# Side-chain swaps in an antibody against universal stress protein

Target, universal stress protein: MNVNYKNILVPIDGSAQADYSFKQAVEIAKRNNAKLHLLYVIDTRNVSMSTEYQPVSLDMVEKVDKVFIDKMLEYAREQGIDAEKTVTNGNPSTLIAEAFPKEYGIDLIVIGATGKGAITRALVGSVSNYVVKNAKCDVLIVREK

Starting antibody Fv, numbered sequentially along each chain: VH: QVQLQESGPGLVKPSETLSLTCTVSGFTVSYFDLHWVRQAPGKGLEWLGVIWADGETQYNTPFTSRLTISVDTSKNQFSLKLSSVTAADTAVYYCARELDFIFSHWGQGTLVTVSS VL: EIVLTQSPDFQSVTPKEKVTITCRASQSVGSFLHWYQQKPDQSPKLLIKHADELQSGIPSRFSGSGSGTDFTLTINSLEAEDAATYYCQQNKYMPYTFGQGTKLEIK

Modelled complex:
């Protein structure tokens, strides 16, 4: 069986689960000599349109990018990984499961079992559940241990 | 591969409605924020407006009464209608997709001339 | 509305020279200032995003710098194919606006 991943997507949302899944994705990328794609989606599904004619604060985008996405990118590159980042607004479920895999040829999605907005004791968060059910590539659900 | 292509009449009479369609491939229109930009001959670029992924629209101030941007998810297209056109609306019209808070991909552009 | 003023409007340049184009915003746009190249009869092409990030596939002779109100696009060693019009664009505030453009021609 030839399972040699070339393009790995790792969604980031600032949660401890996402940090853990990122570390696992880095190790998988090493073993596969794969490119790592970091994606932070600013969820706009329920965001009020009360800001100055835009759905998200661009000051917040700048902080997310500079505060921790760039640090994760540096960590991956220090490990010898070819890595890139995208910070964008939208629906995390459809962007992660469908849009990014189609556009960037993602053959593995590494995602935490739960995310930032986990408010129940669900074993799998709503975004991760959607991704498992709808992605057309391999999905690795990472559990914190 | 992400592609956008504008289509529509190249000639529109004054006072009529300019109508353009952007046909896309490589992505789903309802997942992204989609823009129209124009450029009068020999002039600079002018942003016209956006339809957000959630279906809301925002238009540049001079166009708020004349511009409609809409999406047809069944055809994977989005469109522009500009009513009551004059010669000042003669321009190349571009559709564009936003990703990473920039215009990541542009159509080839289509010239629309407003003349009697 | 944010006005972006580019300088110069036009420049005739010799290949291999360093070219600097400036863009000044009427108020701070943070890092949400982007540079596009447009060749005759073509759509705009993104060169630099977020003030200083080189877009994938763009030659390393292009670079961007600045933040807030004052921004610079630099072409370190001009090539013949760099003859084009260059636009800065801001999207910090609606409406999105473009600079008036800077046309570069080869001597």
């Amino acid at each position: 069986m030839n399972v040699n991943y070339k393009n790995i997507l790792v969604p980031i949302d600032g949660s401890a689960q996402a940090d853990y899944s990122f570390k696992q994705a880095v190790e998988i990328a090493k073993r596969n000599n794969a490119k790592l794609h970091l994606l932070y989606v600013i969820d706009t599904r329920n965001v009020s349109m009360s800001t100055e004619y835009q759905p998200v604060s661009l000051d917040m985008v700048e902080k997310v990018d500079k505060v921790f996405i760039d640090k994760m990118l540096e960590y991956a590159r220090e490990q010898g990984i070819d890595a890139e980042k995208t910070v964008t607004n939208g629906n995390p479920s459809t962007l992660i499961a469908e849009a990014f895999p189609k556009e960037y040829g993602i053959d593995l999605i590494v995602i935490g079992a739960t995310g930032k907005g986990a408010i129940t004791r669900a074993l799998v968060g709503s975004v991760s559940n959607y991704v498992v059910k709808n992605a057309k590539c391999d999905v690795l659900i990472v559990r914190e241990k | 591969q992400v592609q956008l292509q504008e289509s529509g009449p190249g000639l529109v009479k004054p006072s009529e409605t300019l109508s353009l369609t952007c046909t896309v491939s490589g992505f789903t229109v309802s997942y992204f924020d989609l823009h129209w930009v124009r450029q009068a001959p020999g002039k600079g670029l002018e942003w016209l407006g956006v339809i957000w992924a959630d279906g809301e629209t925002q238009y540049n101030t001079p166009f708020t009464s004349r511009l409609t941007i809409s999406v047809d998810t069944s055809k994977n297209q989005f469109s522009l209608k500009l009513s009551s056109v004059t010669a000042a609306d003669t321009a190349v019209y571009y559709c564009a997709r936003e990703l990473d808070f920039i215009f990541s991909h542009w159509g080839q552009g289509t010239l629309v001339t407003v003349s009697s | 509305e944010i006005v972006l003023t580019q300088s110069p409007d036009f420049q005739s340049v010799t290949p291999k020279e360093k070219v600097t184009i400036t863009c000044r915003a009427s108020q701070s746009v943070g890092s949400f200032l982007h540079w596009y190249q447009q060749k005759p009869d073509q759509s705009p092409k993104l060169l630099i995003k977020h003030a200083d990030e080189l877009q994938s596939g763009i030659p390393s002779r292009f670079s961007g710098s600045g933040s807030g109100t004052d921004f610079t696009l630099t072409i370190n060693s001009l090539e013949a194919e760099d003859a084009a019009t260059y636009y800065c664009q801001q999207n910090k505030y609606m409406p999105y606006t473009f600079g008036q453009g800077t046309k570069l021609e080869i001597k």

Nothing here is measured in an assay: all structures and effects on binding are computed predictions.

## Heavy-chain p.Trp52Phe

Is heavy-chain p.Trp52Phe a gain, a loss or a wash?

Result: A predicted gain, and this mutant becomes the running best. In CDR-H2, the tryptophan rests against target Met49, whereas the smaller phenylalanine finds no stable partner. Elsewhere, light-chain Asp52 gains a salt bridge to target Lys66. The local contacts do not explain the improvement, so the benefit may be indirect.

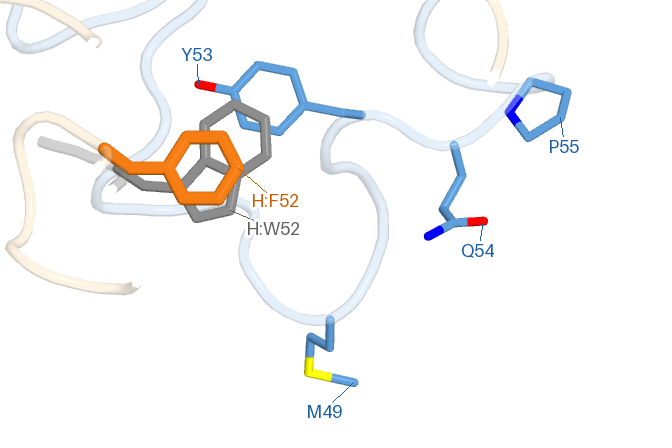
Heavy-chain p.Trp52Phe, with the old side chain in gray, the new one in orange, and target Met49, Tyr53, Gln54 and Pro55 in blue. Only one of the repeated predictions is pictured each time, with dashes for its possible hydrogen bonds; only those that persist from model to model count as bonds in the text.

## Heavy-chain p.Gly26Trp and p.Phe101Ser

What do heavy-chain p.Gly26Trp and p.Phe101Ser do to complex formation?

Result: It is predicted to be strongly disfavoured, and the running best stands. Heavy-chain Phe101, in CDR-H3, nestles among target Ile42, Leu58, Val61, Val87, Thr88 and Asn89, while Gly26 in CDR-H1 only grazes target Lys102. The mutant cannot be placed reliably on the target. Small, polar serine probably leaves a largely hydrophobic pocket unfilled, although the bulky new tryptophan could also contribute.

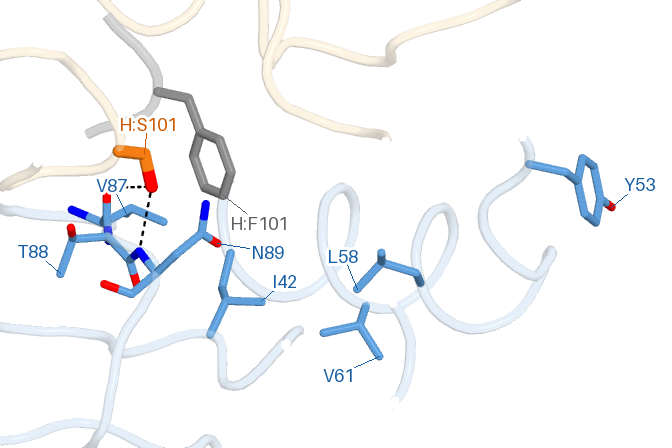
Heavy-chain p.Phe101Ser, with target residues including Ile42, Leu58, Val61 and Val87.

## Heavy-chain p.Asp100Ala and p.Phe101Tyr

If we make heavy-chain p.Asp100Ala and p.Phe101Tyr, do we lose affinity?

Result: No, we are predicted to gain it, and both swaps join the running best. Alanine gives up the aspartate's contact with target Thr86 and its hydrogen bond to the target Val87 backbone. It keeps the bond to target Thr88, which comes from its own backbone. Tyrosine stays against target Ile42, Leu58, Val61, Thr88 and Asn89, though no longer Val87. Light-chain His50 also gains a backbone hydrogen bond to target Lys66.

Removing a charge that is costly to bury, while keeping an aromatic ring in the pocket, may explain the gain. Neither swap can take the credit alone.

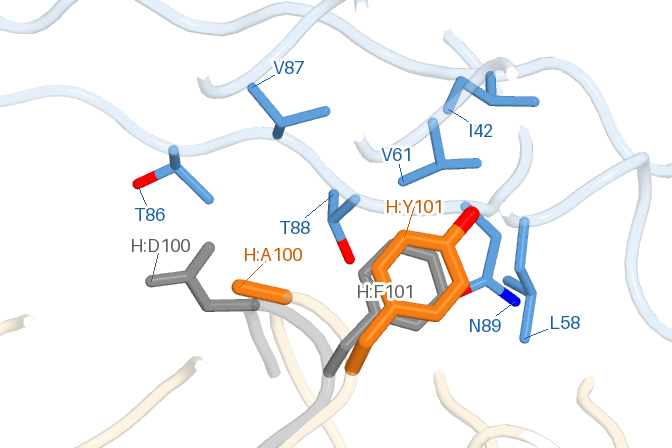
Heavy-chain p.Asp100Ala and p.Phe101Tyr, with target Ile42, Leu58, Val61 and Thr86 through Asn89.

## Heavy-chain p.Asp33Leu and p.Ala100Ser, light-chain p.Asp52His

Quick check on heavy-chain p.Asp33Leu and p.Ala100Ser with light-chain p.Asp52His: gain, loss or wash?

Result: A large predicted loss, so none is kept. In the running best, heavy-chain Asp33 hydrogen-bonds to target Asn89, the heavy-chain Ala100 backbone bonds to target Thr88, and light-chain Asp52 pairs with target Lys66. Leucine's side chain cannot hydrogen-bond and histidine lacks the negative charge, so lost polar links are a possible cause. With no trustworthy model of the mutant complex, the explanation stays open.

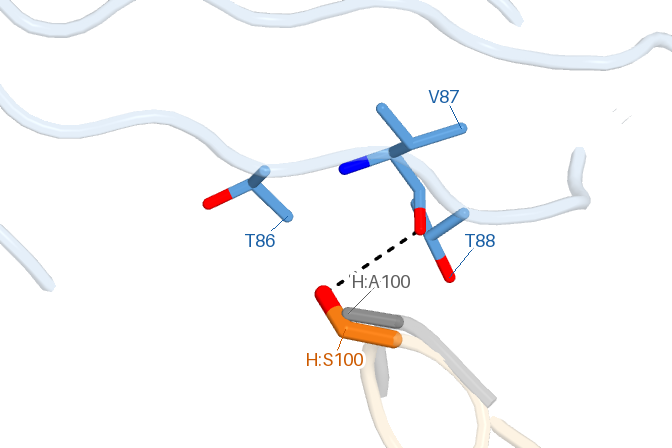
Heavy-chain p.Ala100Ser, with target Thr86, Val87 and Thr88.

## Heavy-chain p.Phe27Leu, light-chain p.Phe32Leu and p.Glu53Tyr

How does complex formation respond to heavy-chain p.Phe27Leu with light-chain p.Phe32Leu and p.Glu53Tyr?

Result: It is predicted to be much less favourable, and the mutant is dropped. Heavy-chain position 27 skims target Lys102 either way. In CDR-L1, Phe32 lies against target Leu58, Val61 and Glu62, but leucine holds none of these helix contacts. In CDR-L2, Glu53 forms salt bridges with target Lys66 and Lys85, despite nearby target Asp65 and Asp70, and tyrosine makes no lasting contact.

The light-chain His50 bond to target Lys66 also goes, while heavy-chain Tyr31 gains contact with target Ala99. A loosened light-chain grip is the likely cause.

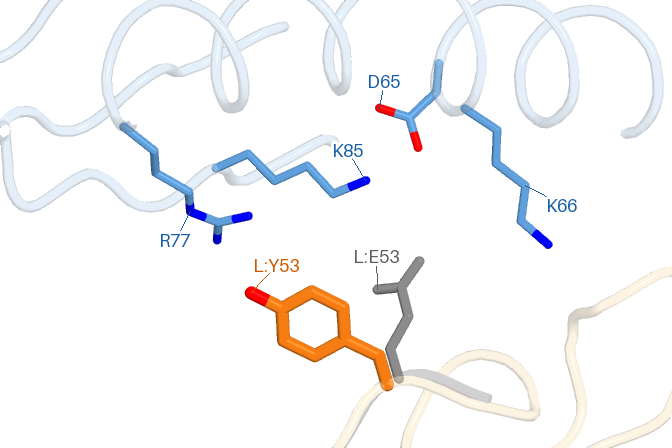
Light-chain p.Glu53Tyr, with target Asp65, Lys66, Arg77 and Lys85.

## Heavy-chain p.Tyr31Asp and p.Ala100Asp, light-chain p.Lys92Tyr

Do heavy-chain p.Tyr31Asp and p.Ala100Asp with light-chain p.Lys92Tyr cost us affinity?

Result: Yes, predicted affinity falls sharply, and the running best is unchanged. Heavy-chain Tyr31 leans on target Thr94 and Glu98 and hydrogen-bonds to the latter. Aspartate hardly reaches this helix, and its charge probably suits the glutamate poorly. Heavy-chain Asp100 recovers its contacts with target Thr86 and Val87. Light-chain Tyr92 stays against target Leu58 but replaces the salt bridge to target Asp59 with a hydrogen bond.

Added contacts, from heavy-chain Tyr101 to target Val87 and light-chain Met94 to target Tyr53, apparently do not compensate.

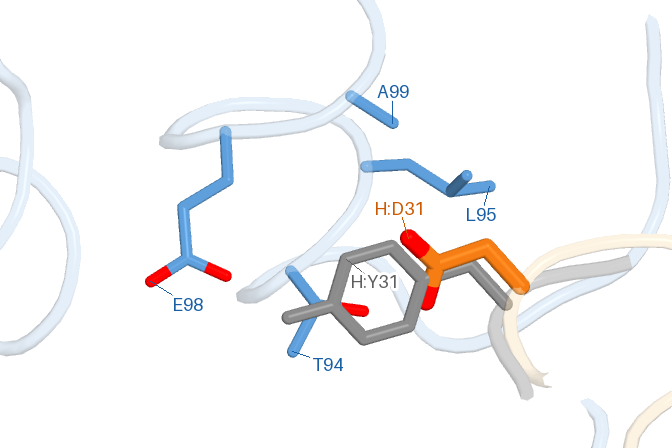
Heavy-chain p.Tyr31Asp, with target Thr94, Leu95, Glu98 and Ala99.

## Heavy-chain p.Tyr31Ala and p.Arg97Gln, light-chain p.Ser31Ile

Are heavy-chain p.Tyr31Ala and p.Arg97Gln with light-chain p.Ser31Ile a gain, a loss or a wash?

Result: A large predicted loss, and all are discarded. Each original residue engages a target glutamate: heavy-chain Tyr31 hydrogen-bonds to Glu98, heavy-chain Arg97 forms a salt bridge with Glu103, and light-chain Ser31 hydrogen-bonds to Glu62. Stripping away the hydroxyls and the positive charge plausibly spoils the match to these acids, though the mutant's position is too uncertain to show new contacts.

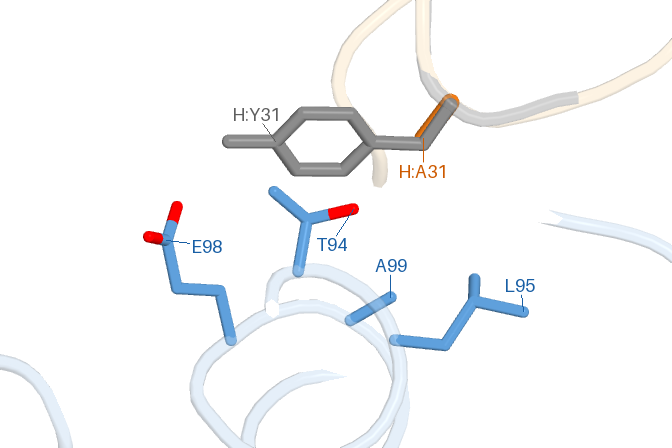
Heavy-chain p.Tyr31Ala laid onto the earlier design's pose, with target Thr94, Leu95, Glu98 and Ala99.

## Heavy-chain p.Phe27Met and p.Tyr31Leu

What happens to complex formation with heavy-chain p.Phe27Met and p.Tyr31Leu?

Result: It is predicted to be disfavoured, so neither swap is kept. Methionine, like phenylalanine, just brushes target Lys102. Leucine loses the tyrosine's close fit and its hydrogen bond to target Glu98, leaving glancing contact with target Thr94, Leu95 and Ala99. This suggests that hydrophobicity alone is not enough at heavy-chain position 31, although that swap is not tested by itself.

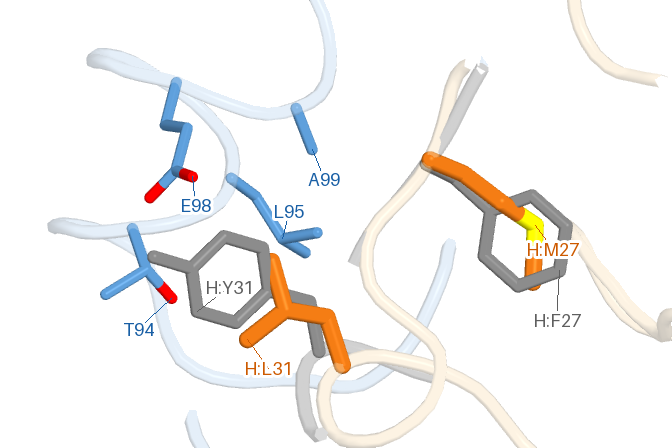
Heavy-chain p.Tyr31Leu and p.Phe27Met, with target Thr94, Leu95, Glu98 and Ala99.

## Light-chain p.Lys92Arg

If we make light-chain p.Lys92Arg, do we lose affinity?

Result: No, predicted affinity is about the same, and the running best retains lysine. Both side chains extend from CDR-L3 to lie against target Leu58 and form a salt bridge with target Asp59. Either long, positively charged residue seems to serve.

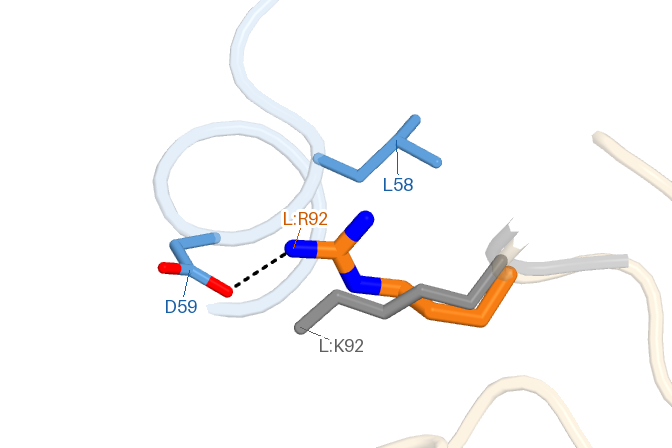
Light-chain p.Lys92Arg, with target Leu58 and Asp59.

## Heavy-chain p.Phe52Leu, p.Gln58Tyr and p.Ala100Trp

Gain, loss or wash for heavy-chain p.Phe52Leu, p.Gln58Tyr and p.Ala100Trp?

Result: A large predicted loss, and the mutant is set aside. Heavy-chain Leu52 grazes target Pro55, where phenylalanine has no stable contact. Heavy-chain Tyr58 settles against target Tyr53, which glutamine only skims. Heavy-chain Trp100 presses on target Asp65, Thr86 and Val87 but lacks alanine's backbone bond to target Thr88.

Target Asn89 loses its hydrogen bond with heavy-chain Asp33 and trades packing for a hydrogen bond with heavy-chain Tyr101. The light-chain His50 bond to target Lys66 disappears too. The added bulk may unseat CDR-H3 from the target strand even as it creates contacts.

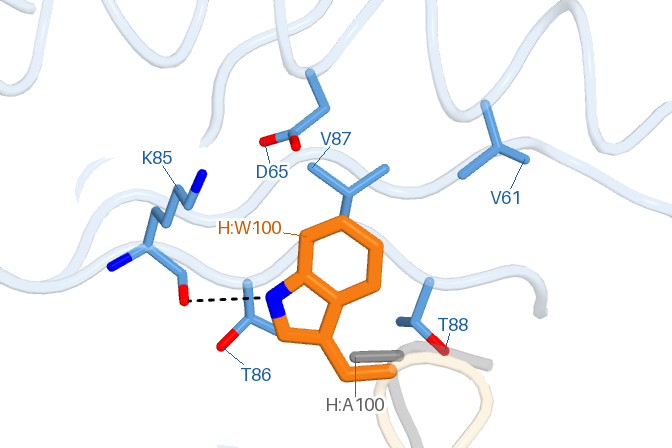
Heavy-chain p.Ala100Trp, with target Val61, Asp65 and Lys85 through Thr88.

## Heavy-chain p.Ala53Ile, p.Asp54Asn and p.Glu56Gln

How do heavy-chain p.Ala53Ile, p.Asp54Asn and p.Glu56Gln affect complex formation?

Result: It is predicted to be favoured, and this mutant becomes the running best. None of the replaced CDR-H2 residues engages the target consistently. Now isoleucine rests on target Gly90 and Asn91. Asparagine lies against target Arg45 and hydrogen-bonds to the target Val47 backbone. Glutamine bonds to the backbones of target Val47 and Met49 and also packs against the latter.

Heavy-chain Phe52 picks up target Pro55, and heavy-chain Tyr101 gains contact with target Val87 and a hydrogen bond to target Asn89. Links from heavy-chain Asp33 to target Asn89, and from light-chain His50 and Asp52 to target Lys66, are lost. Amides can donate hydrogen bonds to backbone carbonyls, unlike carboxylates, which together with isoleucine's greater reach may explain the net gain.

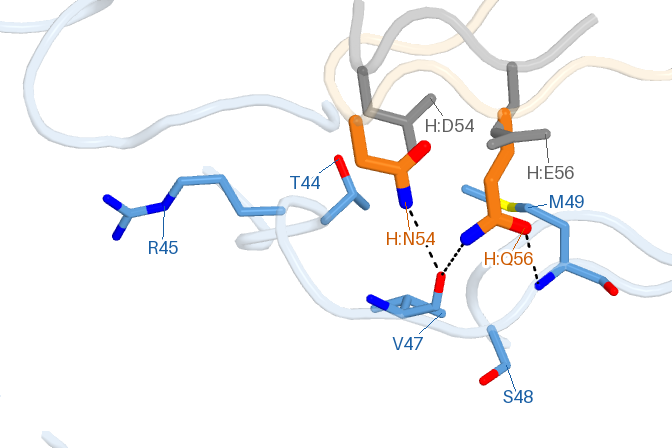
Heavy-chain p.Glu56Gln and p.Asp54Asn, with target Thr44, Arg45, Val47, Ser48 and Met49.

## Heavy-chain p.Arg97Gly

Do we lose affinity with heavy-chain p.Arg97Gly?

Result: Yes, predicted affinity falls steeply, so arginine stays. Glycine abolishes the salt bridge to target Glu103, and the antibody shifts. Heavy-chain Val2, Tyr31 and Phe32 lose their hold on target Glu103, Thr94 and Leu95, respectively. Heavy-chain Phe27 and Tyr31 settle onto target Ala99, with Phe27 also against target Lys102. Arginine probably anchors the antibody along this helix, and glycine may also loosen the base of CDR-H3.

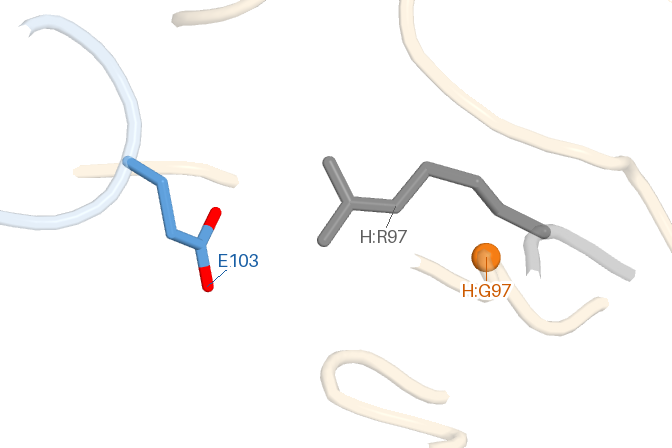
Heavy-chain p.Arg97Gly, with target Glu103.

## Heavy-chain p.Gln58Asn

Quick check on heavy-chain p.Gln58Asn: gain, loss or wash?

Result: A predicted wash, so glutamine remains. It hydrogen-bonds to the target Ser50 backbone and rests on target Thr51. The shorter asparagine bonds to the target Thr51 backbone instead, and heavy-chain Gln56 loses its bond to target Val47. This target loop appears to accommodate either amide.

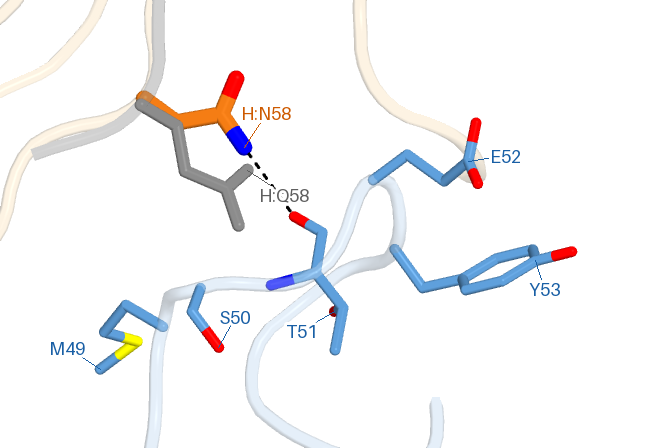
Heavy-chain p.Gln58Asn, with target Met49 through Tyr53.

## Light-chain p.Glu53Ala

What does light-chain p.Glu53Ala do to complex formation?

Result: It is predicted to leave complex formation essentially unaffected, and the swap is not adopted. Alanine loses the salt bridges to target Lys66 and Lys85, but also removes a negative charge near target Asp65. These effects may cancel. That tolerance hints that the earlier mutant containing light-chain p.Glu53Tyr suffers from something other than lost salt bridges, perhaps the missing light-chain Phe32 ring.

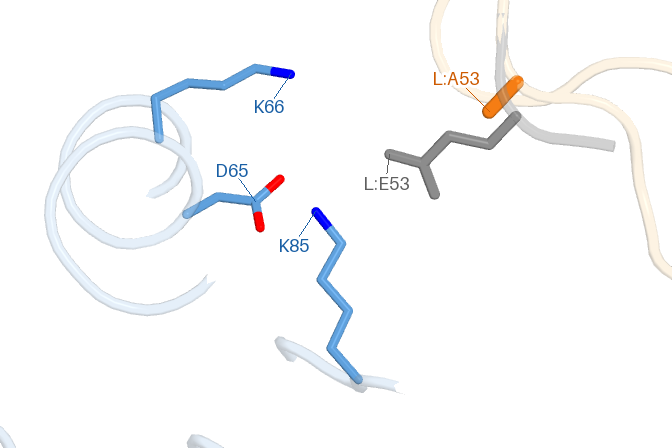
Light-chain p.Glu53Ala, with target Asp65, Lys66 and Lys85.

## Which design comes out best?

The overall best carries heavy-chain p.Trp52Phe, p.Ala53Ile, p.Asp54Asn, p.Glu56Gln, p.Asp100Ala and p.Phe101Tyr. It is predicted to bind far better than the start, with a confidently modelled interface.

Final sequence: VH: QVQLQESGPGLVKPSETLSLTCTVSGFTVSYFDLHWVRQAPGKGLEWLGVIFINGQTQYNTPFTSRLTISVDTSKNQFSLKLSSVTAADTAVYYCARELAYIFSHWGQGTLVTVSS VL: EIVLTQSPDFQSVTPKEKVTITCRASQSVGSFLHWYQQKPDQSPKLLIKHADELQSGIPSRFSGSGSGTDFTLTINSLEAEDAATYYCQQNKYMPYTFGQGTKLEIK

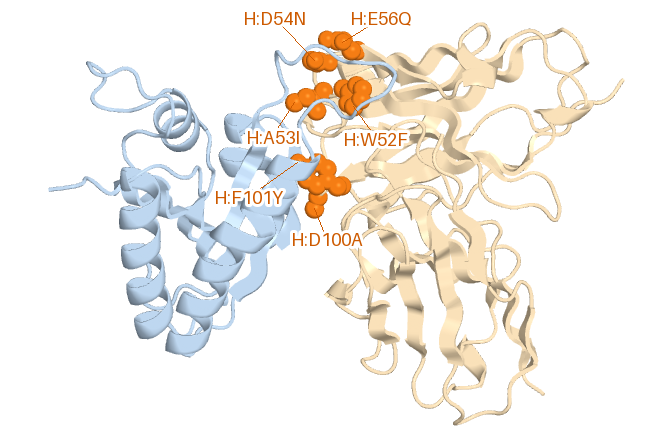
The whole final complex, with the target in pale blue, the antibody in pale orange and side chains that differ from the start as orange spheres.

## What does this target want from a binder?

The predictions favour an aromatic ring at heavy-chain 101, against target Leu58, Val61 and Val87, beside an alanine at heavy-chain 100 whose backbone bonds to target Thr88. In CDR-H2, they favour Phe52 and the combination of Ile53 with neutral amides at 54 and 56 that reach the target loop's backbone.

They also favour keeping partners for the target's acids: heavy-chain Arg97 for Glu103 most clearly, and probably heavy-chain Tyr31 for Glu98, light-chain Ser31 for Glu62, and lysine or arginine at light-chain 92 for Asp59. Light-chain Phe32 appears worth retaining, whereas heavy-chain 58 accepts either amide and light-chain 53 tolerates alanine.

The changes to avoid are removing the heavy-chain Arg97 side chain and, judging from combined swaps, giving up the rings at heavy-chain 31 and 101 or light-chain 32, or crowding heavy-chain 100. Extra contacts alone do not ensure better predicted binding.